Side-chain changes in a minibinder against a SnoaL-like protein

The starting design was a 63-residue minibinder, modelled with its first strand and first helix lying against a SnoaL-like domain-containing protein from Mycobacteriales. All structures and binding effects described here were computed, not measured.

Target sequence: MSRVEDRLAIADLLTGWLHRDNGQWDELAALFHEDATISVTWFSGAARDFVAASRDHGAGNARNKHLIASPYVTFHGDRALAETNIMIVADSPEARLGCVSHARFFDRISRRDGVWRIEQRNAIYDIAAFTYPDGPVDVDPEALARHPREYAAFAYFLELTGSAVVVVQPTRGSDQEAAIKTTGHEWLRA

Starting binder sequence: GKLKIYFNVPADATPAERKKALKVQKLVAKRWLKSGLISEAEYQSLLDLIDEKNGRNVKKVIN

On the binder's strand, Y6 rested against target W42, F43, A53 and H57 and made a backbone hydrogen bond with target G162, while F7 lay on target S163 and A164. Along the binder's helix, A21 and V24 met target V166, and V28, R31 and W32 gathered around target E159. Each step changed the current lead, the best design so far, beginning with this one.

Step 1 was K4T, and its predicted effect was weaker binding. Threonine kept the backbone hydrogen bond to target N61 and added contact with target H57, so the contacts did not explain the setback.

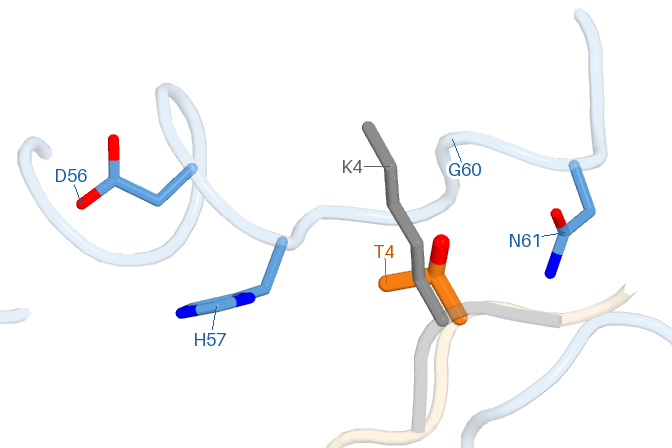
K4T, with the old side chain in gray, the new one in orange, and target D56, H57, G60 and N61 in blue. Throughout, dashed lines are the polar contacts of just the one model drawn; the text follows the consensus of the predictions, so the two can differ.

Step 2 tried N8Y, and the computed verdict was a large loss. In the loop after the binder's strand, asparagine had touched target F43 and hydrogen-bonded to the backbone of target S44. Tyrosine reached target W42 and F43 but gave up that bond, and binder Y6 lost contacts with target F43 and S163. The added ring may have crowded the strand.

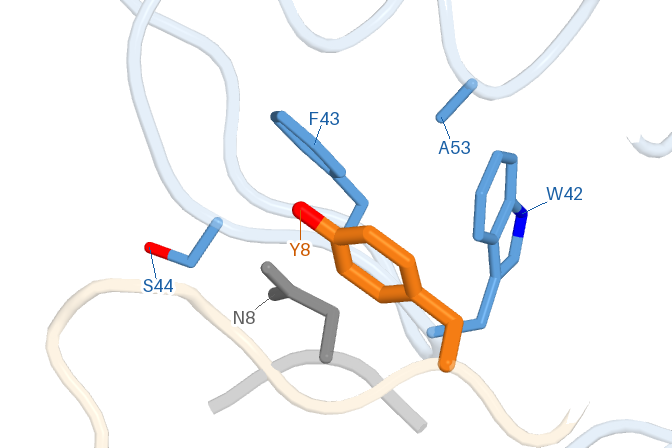
N8Y beside target W42, F43, S44 and A53.

Step 3 introduced V24Y, and predicted binding decreased. Valine had touched only target V166, whereas tyrosine spread from the helix across the neighboring surface and hydrogen-bonded to target H147 and E159. However, binder A21 left target V166, and binder Y6 lost its bond to target S163. A residue can gain contacts while apparently spoiling its neighbors' fit.

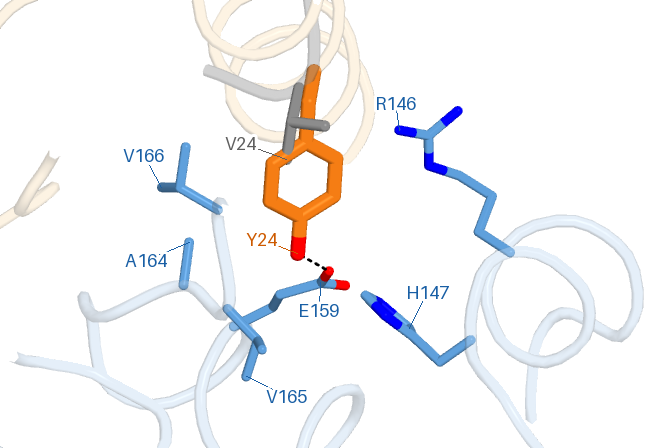
V24Y among target R146, H147, E159, A164, V165 and V166.

Step 4 made W32L, which would be expected to come out ahead of the current lead if tested. Tryptophan had lain against target E159 and G162, with a hydrogen bond to the E159 backbone. Leucine instead met target L160, a natural nonpolar partner. Binder L3 also gained contact with target T161, binder V28 with target A164, and binder K4 with the backbone of target D56. The smaller side chain probably let the helix settle better, and W32L was carried forward.

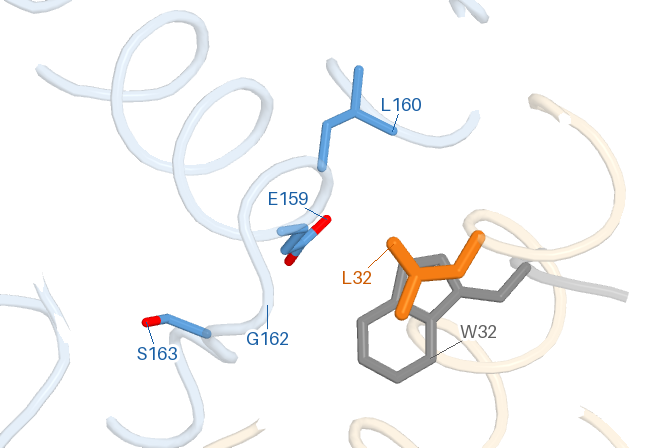
W32L near target E159, L160, G162 and S163.

Following R31A+L32A in step 5, the target was predicted to be bound far worse than by the current lead. Binder R31 had touched target A143, Y156 and L160 and formed a salt bridge with target E159, while binder L32 also covered L160. With both cut back to methyl groups, the binder could not be placed reliably. This stretch of helix seemed to need bulk, though neither change could be blamed alone.

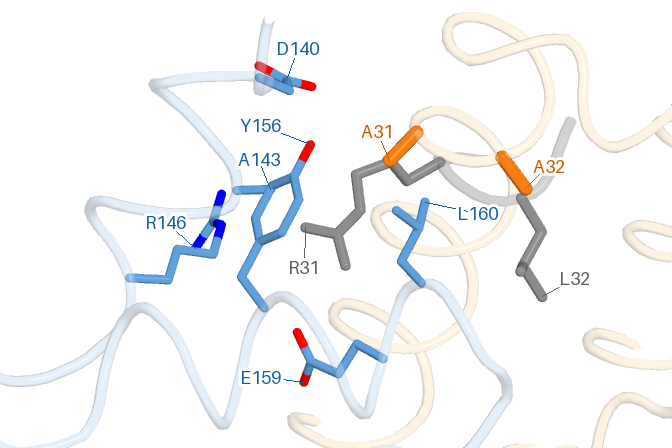
R31A+L32A with target D140, A143, R146, Y156, E159 and L160.

In step 6, the predicted effect of L27W was much weaker binding. Leucine had leaned from the helix onto target R146. Tryptophan hydrogen-bonded to target D140 and reached target A143, Y156, E159 and L160, the patch that binder R31 had been using. The binder shifted and its Y6 lost target W42, suggesting that the ring fitted only at the strand's expense.

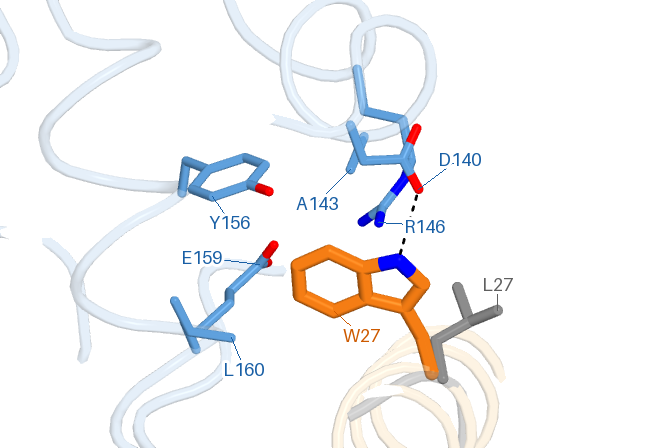
L27W, with the old binder laid onto the new pose, near target D140, A143, R146, Y156, E159 and L160.

Step 7 combined K4H+L32K, and the prediction was a large loss. Binder K4 had contacted target D56, H57 and N61, and binder L32 had met target L160, but the variant had no dependable binding position. Putting a charge against that nonpolar leucine was a plausible cause, although the histidine may have contributed.

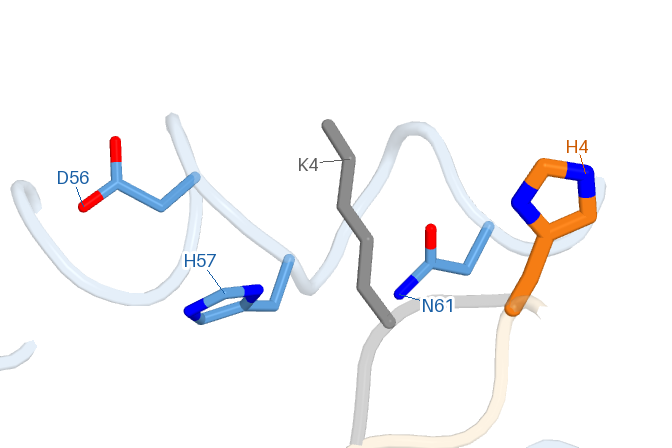
K4H beside target D56, H57 and N61.

Step 8 paired K4T+E42D, and predicted binding increased. Threonine stayed against target H57 without the hydrogen bonds that K4 had made to target D56 and N61. Position 42, in the binder's second helix, had no consistent contact with the target before or after. The contacts did not account for the gain, and K4T alone had fared worse in the starting design, so neither change earned separate credit. Both were kept.

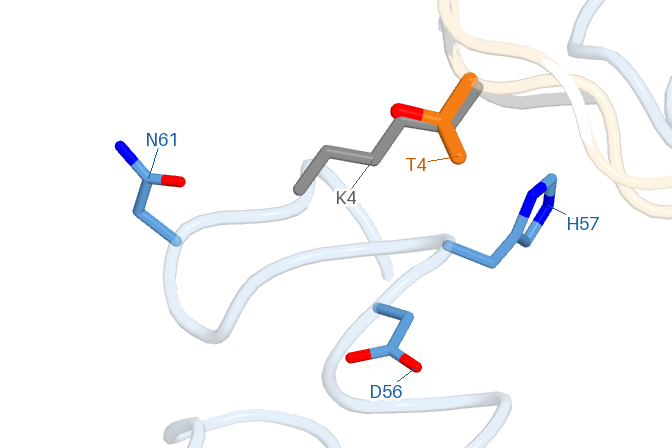
K4T alongside target D56, H57 and N61.

Step 9 made L37S, which in a test would be expected to finish about level with the current lead. This binder loop leucine had touched target E94, A95 and L160, while serine only grazed L160. The packing there apparently contributed little, and the current lead kept its leucine.

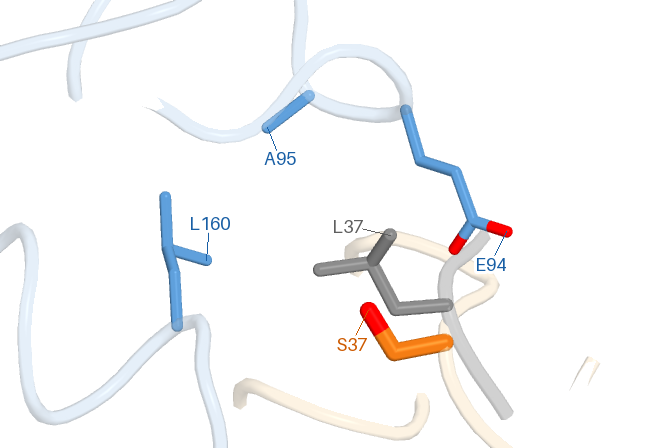
L37S near target E94, A95 and L160.

After I5L+F7E in step 10, the target was predicted to be held far more weakly. Binder I5 had only brushed target G162, but binder F7 had covered target G162, S163 and A164. No trustworthy arrangement emerged for the variant. Trading an aromatic ring for a carboxylate probably suited that target loop poorly, though its effect could not be separated from that of I5L.

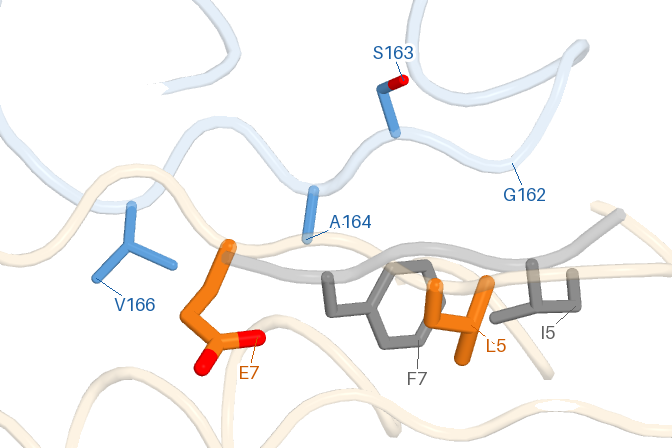
I5L+F7E with target G162, S163, A164 and V166.

Step 11 was N8S, which was predicted to make binding neither stronger nor weaker. Serine lost the hydrogen bond to target S44 and only skimmed target W42, F43 and V166. That bond therefore looked dispensable, pointing to bulk as the more probable trouble with N8Y. Asparagine stayed.

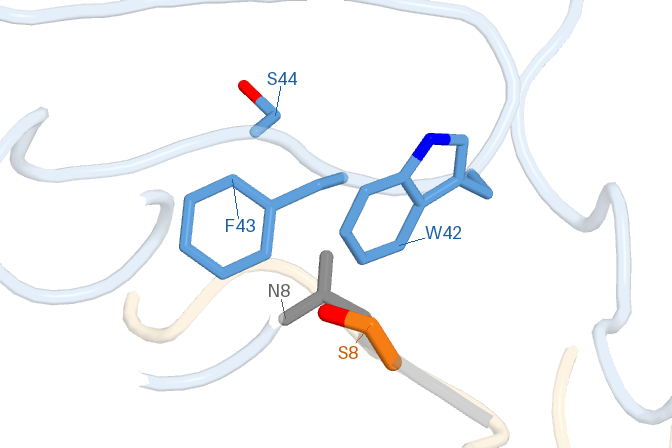
N8S beside target W42, F43 and S44.

Step 12 tried A21W, and the computed result was a large loss. Alanine had sat against target V166. Tryptophan met target V167 instead, the binder moved, and its L27 and V28 came away from target R146 and A164, respectively. The helix seemed to pass too close here to admit a large ring.

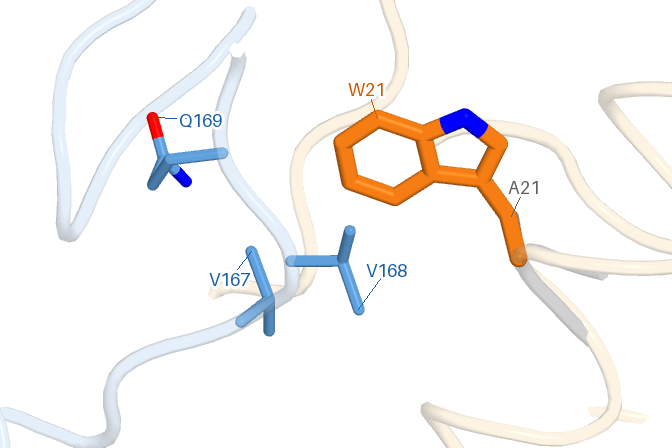
A21W, with the old binder laid onto the new pose, near target V167, V168 and Q169.

Step 13 introduced R31Y, and predicted binding fell sharply. Arginine had stretched over target A143, Y156 and L160 and paired with target E159. Tyrosine made only glancing contact with target S44 in a displaced binder, perhaps because its rigid ring could not fit where the flexible chain had.

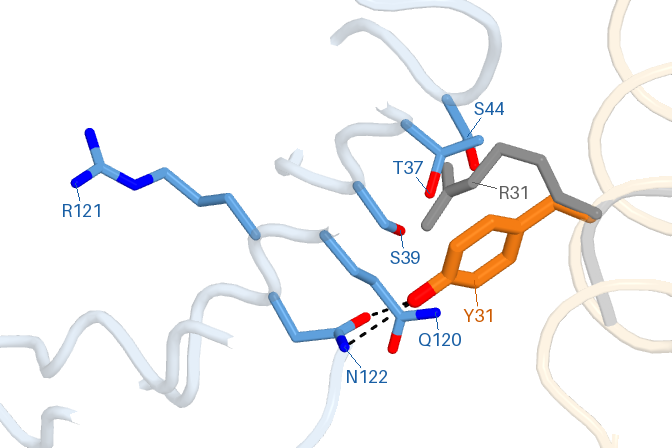
R31Y, with the old binder laid onto the new pose, near target T37, S39, S44, Q120, R121 and N122.

Step 14 made I5S, which would be expected to fall far behind the current lead if tested. The variant could not be positioned with confidence, and isoleucine's faint contact with target G162 did not explain why. Branched nonpolar residues favor strands and pack well in cores, so I5 may have supported the binder's own fold.

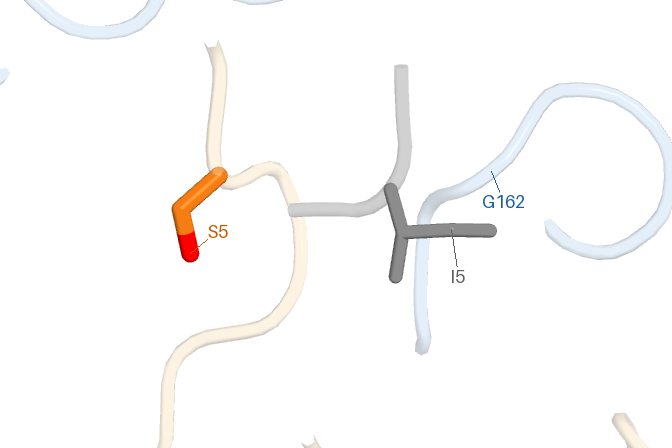
I5S, with the variant laid onto the earlier design's pose, beside target G162.

Following I5K+L27F in step 15, the target was predicted to be bound much less well. Binder I5 had been at the edge of target G162 and binder L27 against target R146, but the variant found no reliable placement. Lysine may have unsettled the strand, as suspected for serine, or phenylalanine may have been too bulky.

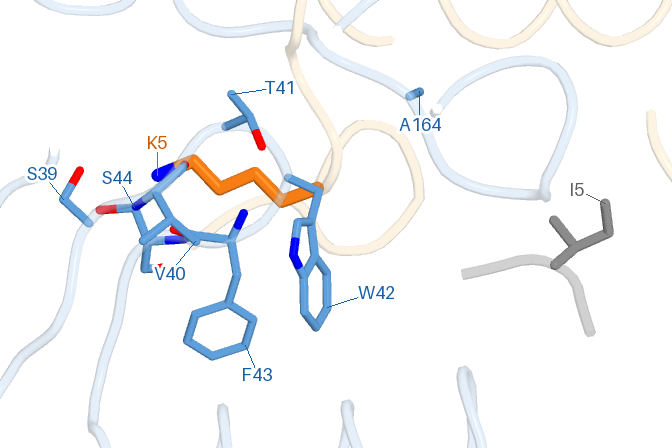
I5K, with the variant laid onto the earlier design's pose, near target S39, V40, T41, W42, F43, S44 and A164.

In step 16, the predicted effect of R31L was stronger binding. Leucine kept the contacts with target A143, Y156 and L160 while giving up the salt bridge to target E159 and a hydrogen bond to the backbone of target Y156. Elsewhere, binder K34 paired with target D140 and binder K20 reached target V166, although binder P10 lost its contacts and binder Y6 left target F43. Arginine's value had probably lain in its nonpolar stem, which leucine could replace without a charge or tyrosine's ring. The change was kept.

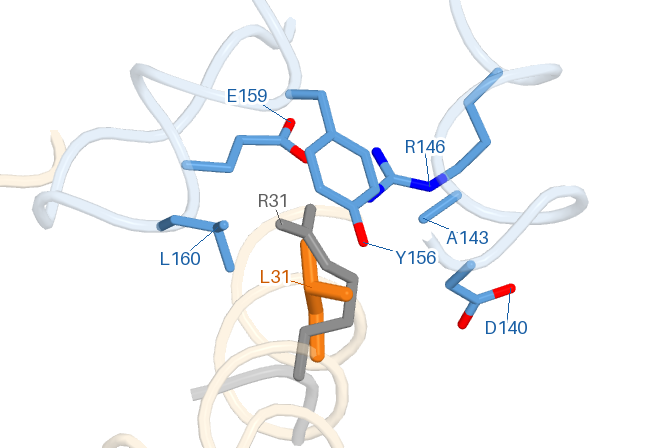
R31L among target D140, A143, R146, Y156, E159 and L160.

The best design overall carried K4T+R31L+W32L+E42D. It was predicted to bind far better than the start, with a confidently modelled interface.

Final binder sequence: GKLTIYFNVPADATPAERKKALKVQKLVAKLLLKSGLISEADYQSLLDLIDEKNGRNVKKVIN

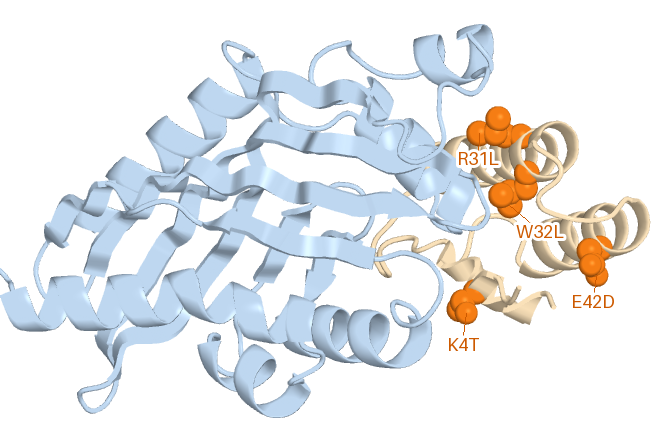
The final complex, with the target in pale blue, the binder in pale orange, and side chains that differ from the start as orange spheres.

For this target, the predictions favored a strand and a helix seated together. On the binder's strand, aromatic Y6 lay against target W42, A53 and H57 and bonded to the backbone of target G162, though it was never varied. Beside it, the favored designs kept branched, nonpolar I5 and aromatic F7, the latter over target G162 to A164. On the helix, the predictions favored leucines at binder positions 31 and 32 for the patch around target L160, with small A21 and V24 against target V166 and L27 against target R146. Binder positions 8 and 37 tolerated serine.

The predictions argued against large aromatic rings at binder positions 8, 21, 24, 27 and 31, a polar residue at 5, and trimming 31 and 32 together. New charges at 7 and 32 were also suspect, although each was tried only alongside another change. Overall, the predictions favored moderate nonpolar side chains that preserved the binder's seating over larger ones that added contacts.